Side-chain edits in a nanobody designed against an arsenate reductase family protein

Target, an arsenate reductase family protein: MTPLFLQYPACSTCQKAKKWLIENNIEYTNRLIVEDNPTVEELKAWIPRSGLPIKKFFNTSGLVYKELKLSEKLPSMTEEEQIALLATNGKLVKRPLVVTDSFVLVGFKPDEWEKLK

Starting nanobody (VHH): QVQLVESGGGLVQPGGSLRLSCAASGFTFSDYAMGWFRQDPGKEREFVAALSIRFGLAAYADSVKGRFTISRDNAKNTLYLQMNNPKPEDTAVYYCARGDSRIFRQRAEEYDYWGQGTQVTVSS

Predicted starting complex, target first:
Amino acid sequence: MTPLFLQYPACSTCQKAKKWLIENNIEYTNRLIVEDNPTVEELKAWIPRSGLPIKKFFNTSGLVYKELKLSEKLPSMTEEEQIALLATNGKLVKRPLVVTDSFVLVGFKPDEWEKLK
Amino acid sequence: QVQLVESGGGLVQPGGSLRLSCAASGFTFSDYAMGWFRQDPGKEREFVAALSIRFGLAAYADSVKGRFTISRDNAKNTLYLQMNNPKPEDTAVYYCARGDSRIFRQRAEEYDYWGQGTQVTVSS
Repeated sequence: MTPLFLQYPACSTCQKAKKWLIENNIEYTNRLIVEDNPTVEELKAWIPRSGLPIKKFFNTSGLVYKELKLSEKLPSMTEEEQIALLATNGKLVKRPLVVTDSFVLVGFKPDEWEKLK
Repeated sequence: QVQLVESGGGLVQPGGSLRLSCAASGFTFSDYAMGWFRQDPGKEREFVAALSIRFGLAAYADSVKGRFTISRDNAKNTLYLQMNNPKPEDTAVYYCARGDSRIFRQRAEEYDYWGQGTQVTVSS
């Protein structure tokens, strides 16, 4: 499976990740995380495949996260409710993401991204 | 049995205000997300605003953001839509709807129960 790269072009971290993929000759399918945001079904598959807690999928520094006061509200929500919330707005989702058949990478961390090679 | 009854529609001048109400019964109000949709004849229902009742999380269509406010009164099991600075393009039948979960959705097909609608006409 060609890796799926979900990114926001204006985000500097996403730009660094794109440059890293190109420099390492890694083919990928591009997906705009805000305009073509992850679905509930995708997140249900991707979160366990990442091996990370669901909180890592939230863009906690983002304006939407802060405006909704999610730091106060998420603790009272179930994981199913949190997944549903992530699927409502791509600006809530941590970027970039890389999705493969066997693993999911959240945020750009070059040492972790070595798996793509 | 689930009932949703809208009220408060009518004729309003551009730049004025109008508040729609949706009286809800037959279910535990805080267990659901609720929304307002609107419809012109011959068109599909358009998302206006939604609220996750328990969590107070709201979403708005871009066309109404900053002008309309969704709110609720849990003691009265009532959902509201405050329509400030309405425009002629806001003229439509407005529907109150209840979803199947606690988190709002923006697509009409994700909503299980609907009121009969209330007409809002913004004079041109």

The site is a mostly helical surface where the target's L68, M77, A84 and L85 lie beside the charged K73 and E81. The nanobody meets it with F55 and L57 in CDR2 and R102, I103 and F104 in CDR3. Numbering is sequential along each chain rather than by an antibody scheme. All structures and outcomes here are computed, and none has been measured. Each round alters the nanobody and is compared with the baseline, the best design up to that point.

Round 1 makes the edit F55->S. F55 lies against the target's M77 and E81, and its backbone hydrogen-bonds to K73. Predicted affinity falls sharply. The variant has no reliable bound pose, probably because serine is too small to cover the surface under the ring.

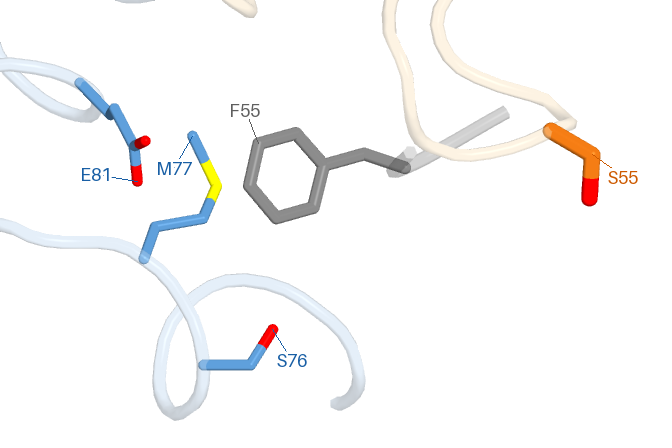
F55->S overlaid on the baseline pose near target S76, M77 and E81, with the old side chain gray, the new one orange and target residues blue. The close-ups each come from a single predicted structure, whose polar contacts are dashed; a bond that most other predictions lack is treated as absent in the text.

Round 2 combines F55->P, at the same ring, with L57->I, where leucine contacts the target's L68, K73 and L85. The pair scores far below the baseline and cannot be placed with confidence. Proline removes the ring and constrains the backbone, a plausible cause, but this round cannot separate the edits.

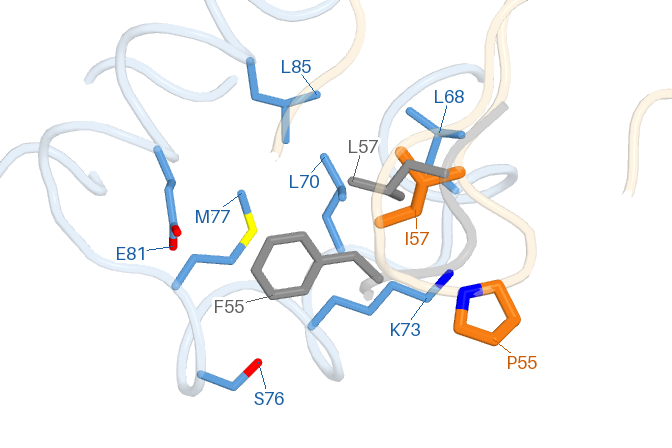
F55->P and L57->I overlaid on the baseline pose, with target L68, K73, M77, E81 and L85.

In round 3, R102->N replaces an arginine that forms a salt bridge with the target's E81. The edit is predicted to be harmless but no improvement, and R102 stays. Asparagine rests against E81 and hydrogen-bonds to it, suggesting that a neutral partner can stand in for a charged one.

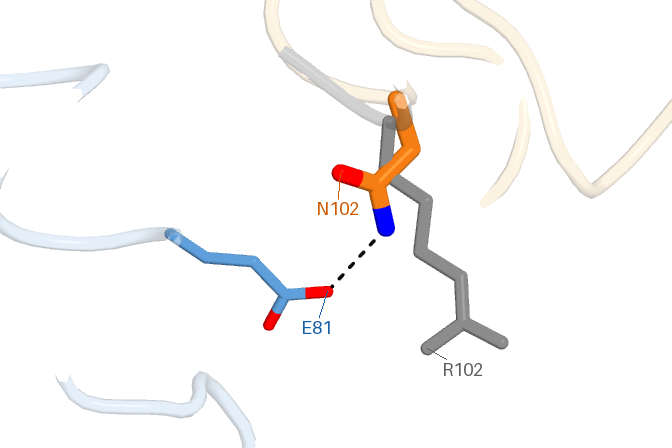
R102->N beside target E81.

Round 4 tests Q106->D in CDR3, where glutamine only grazes the target's T88. The modelled interaction gets much weaker, with no dependable pose. So slight a contact does not explain the loss, though the new negative charge may disturb the loop or sit poorly near an acidic surface.

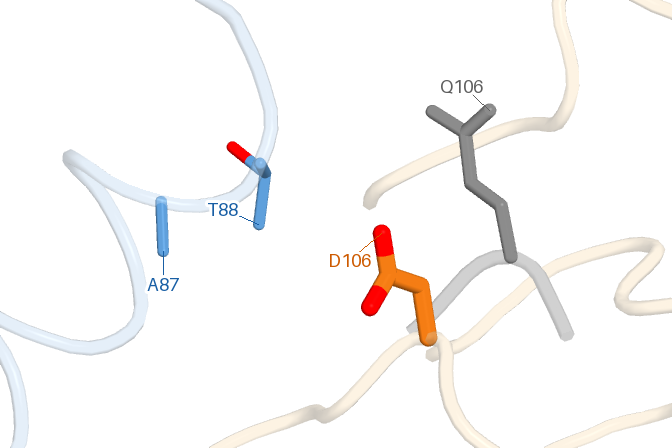
Q106->D near target A87 and T88.

Round 5 returns to the salt bridge with target E81 through R102->Q. This edit is predicted to weaken binding, and the pose becomes uncertain. Lost charge alone cannot be the reason, since asparagine is tolerated. Side-chain geometry may matter, but the contacts do not settle it.

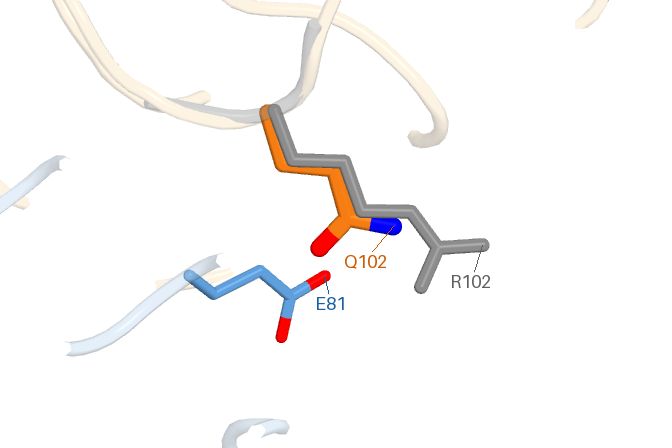
R102->Q overlaid on the baseline pose beside target E81.

In round 6, F55->Y adds a hydroxyl to the ring that lies on the target's M77 and E81. Predicted affinity rises, and Y55 enters the baseline. Tyrosine preserves the packing and the backbone bond to K73 while adding a hydrogen bond to E81. It likely suits this spot because the ring covers nonpolar atoms and the hydroxyl serves the adjacent carboxylate.

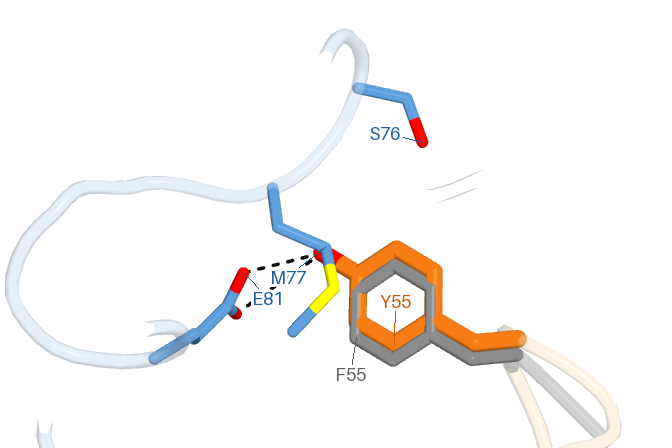
F55->Y with target S76, M77 and E81.

Round 7 tries Y55->V, exchanging the ring on target M77 and E81, and its hydrogen bond, for a short branched group. The edit is predicted to be very harmful, and no convincing complex emerges. Together with the serine result, this suggests that the position needs the reach and flat face of a ring, and that hydrophobicity is not enough.

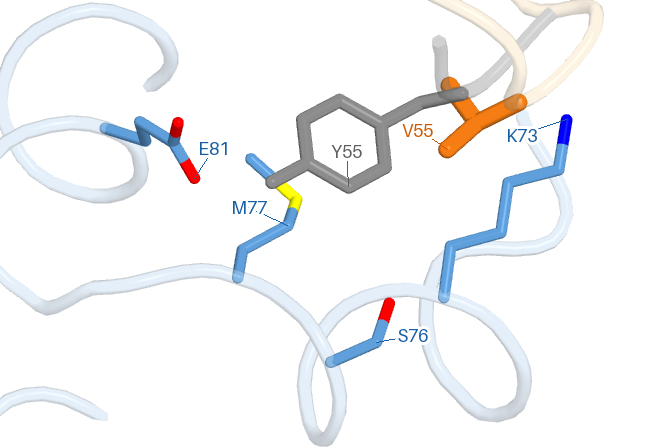
Y55->V overlaid on the baseline pose, with target K73, S76, M77 and E81.

Round 8 enlarges two side chains with A58->W and I103->F. A58 just brushes the target's L68, while I103 sits against E81, A84 and L85. The variant scores far below the baseline and lacks a trustworthy pose. Either ring could crowd the interface, and neither can be singled out.

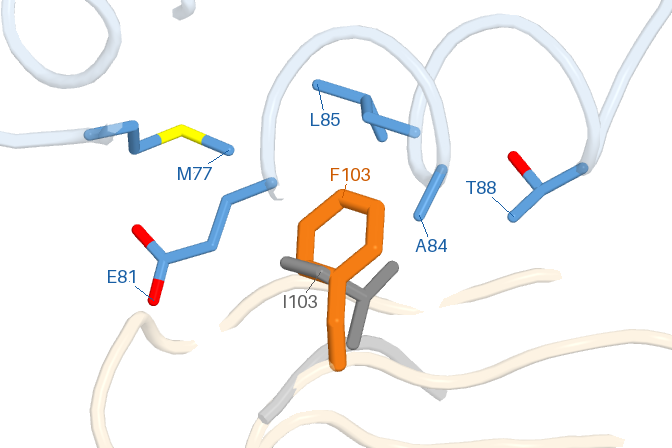
I103->F, one edit of the pair, with target M77, E81, A84, L85 and T88.

Round 9 makes L57->I on its own. In the current baseline, leucine touches the target's L68, K73, M77 and L85. The edit is predicted to strengthen binding and is carried forward. Isoleucine retains those neighbors and also reaches L70, so its branching appears to fit this hydrophobic patch more closely. That points to proline as the likelier problem in round 2, although the baseline has changed since then.

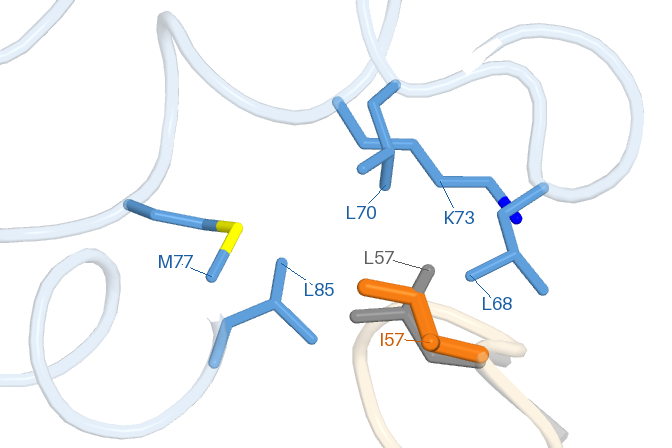
L57->I among target L68, L70, K73, M77 and L85.

Round 10 pairs R102->K with I103->N, altering both the salt bridge to target E81 and the packing on E81, A84 and L85. Predicted affinity falls steeply, and the binder's placement is unresolved. Lysine conserves the charge, whereas asparagine brings a polar amide to a largely nonpolar spot. The latter is the more natural suspect, but neither edit is tested alone.

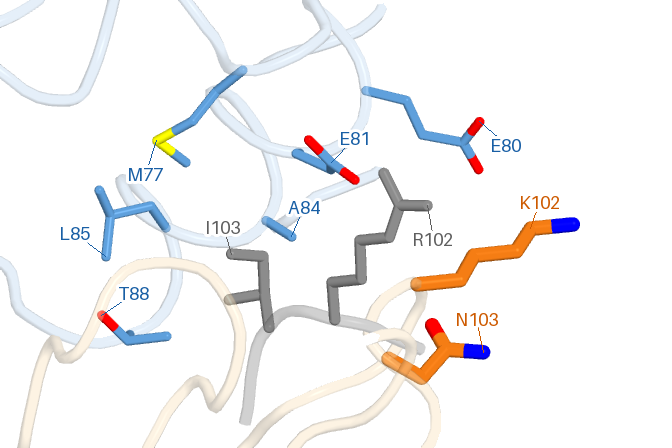
R102->K and I103->N overlaid on the baseline pose, with target E81, A84 and L85.

In round 11, F104->W enlarges the ring that rests on the target's T88. The modelled interaction gets weaker, so F104 remains. Tryptophan still contacts T88 and finds no new partner. The extra bulk may be awkward to accommodate, but the contacts show no clear cause.

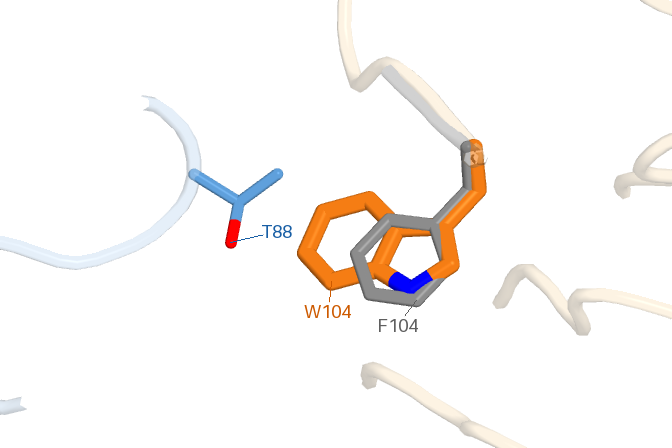
F104->W against target T88.

Round 12 introduces I103->R where isoleucine meets the target's E81, A84 and L85. The edit is predicted to weaken binding greatly, leaving no credible pose. Although E81 offers an opposite charge, a long charged chain is probably a poor substitute for compact packing on A84 and L85. The losses with phenylalanine and asparagine also fit a need for a compact nonpolar residue, though each came with a second edit.

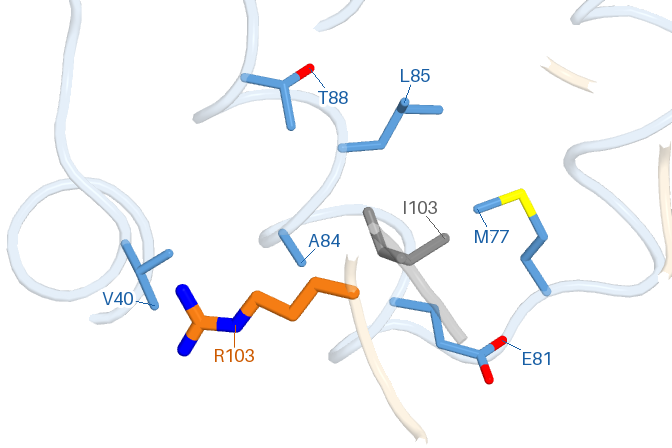
I103->R overlaid on the baseline pose, with target M77, E81, A84, L85 and T88.

Round 13 combines G56->D and A58->F in CDR2. G56 makes a backbone hydrogen bond to the target's K73, and A58 has only marginal contact with L68. The variant scores above the baseline and replaces it. D56 keeps the backbone bond, F58 lies against the target's E67 and L68, and the nanobody's unedited Q106 gains a hydrogen bond to the backbone of T88. The ring plausibly covers surface that alanine leaves bare, but this round alone cannot assign credit. It does show that position 58 accepts a ring, while the cost of the larger tryptophan remains unknown.

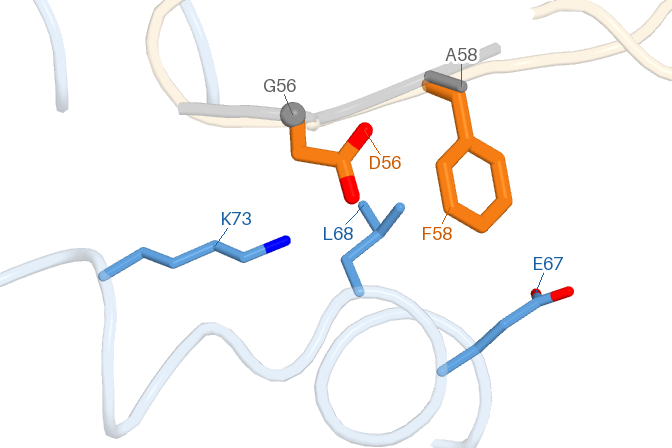
G56->D and A58->F with target E67, L68 and K73.

Round 14 lengthens an acidic side chain with D56->E, at a residue whose contact is the backbone bond to target K73. Predicted affinity is essentially unchanged, and D56 is retained. Glutamate makes the same bond, as expected for a contact that does not depend on side-chain length.

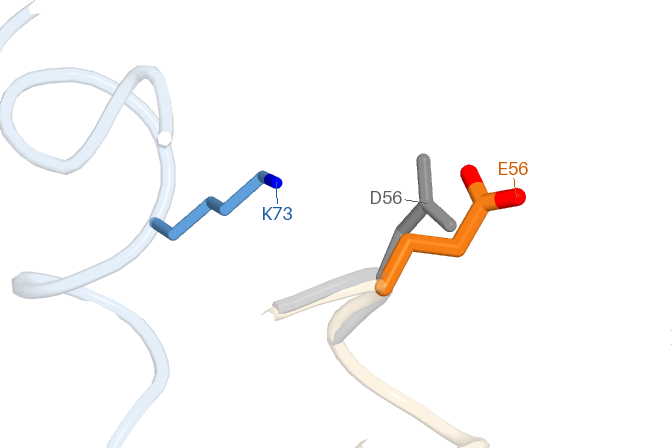
D56->E beside target K73.

In round 15, D56->G removes the side chain from the residue bonded to target K73, leaving F58 in place. The variant scores level with the baseline, which keeps D56. The backbone bond persists, so the negative charge appears to add little. This reversion isolates A58->F as the likely source of the gain in round 13.

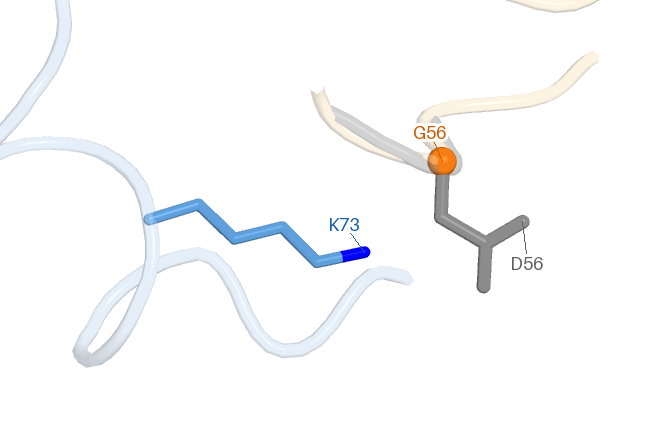
D56->G beside target K73.

The best design overall comes from round 13 and carries F55->Y, G56->D, L57->I and A58->F. Its modelled interface is confident, and it is predicted to bind far more strongly than the starting nanobody.

Final nanobody: QVQLVESGGGLVQPGGSLRLSCAASGFTFSDYAMGWFRQDPGKEREFVAALSIRYDIFAYADSVKGRFTISRDNAKNTLYLQMNNPKPEDTAVYYCARGDSRIFRQRAEEYDYWGQGTQVTVSS

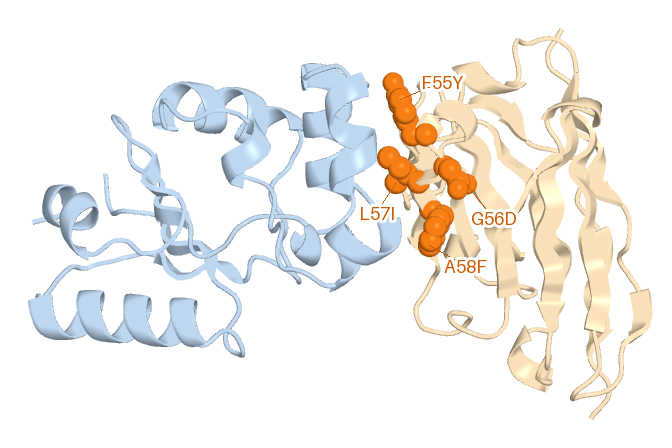
The whole final complex, with the target pale blue, the nanobody pale orange and side chains that differ from the start as orange spheres.

Against this target, the predictions favor close nonpolar packing with hydrogen bonds alongside it. In CDR2, they favor an aromatic residue at 55, preferably tyrosine, to cover the target's M77 and bond to E81. Isoleucine at 57 suits the patch formed by L68, L70, M77 and L85, and phenylalanine at 58 extends coverage to E67 and L68. Position 56 holds K73 through its backbone and accepts glycine, aspartate or glutamate.

In CDR3, the predictions favor arginine or asparagine at 102 facing the target's E81, isoleucine at 103 against A84 and L85, and phenylalanine at 104 and glutamine at 106 beside T88. They argue against small side chains at 55, glutamine at 102, arginine at 103, tryptophan at 104 and aspartate at 106. Proline at 55, tryptophan at 58, lysine at 102 and phenylalanine or asparagine at 103 appear only in pairs predicted to be harmful, so their individual costs remain uncertain.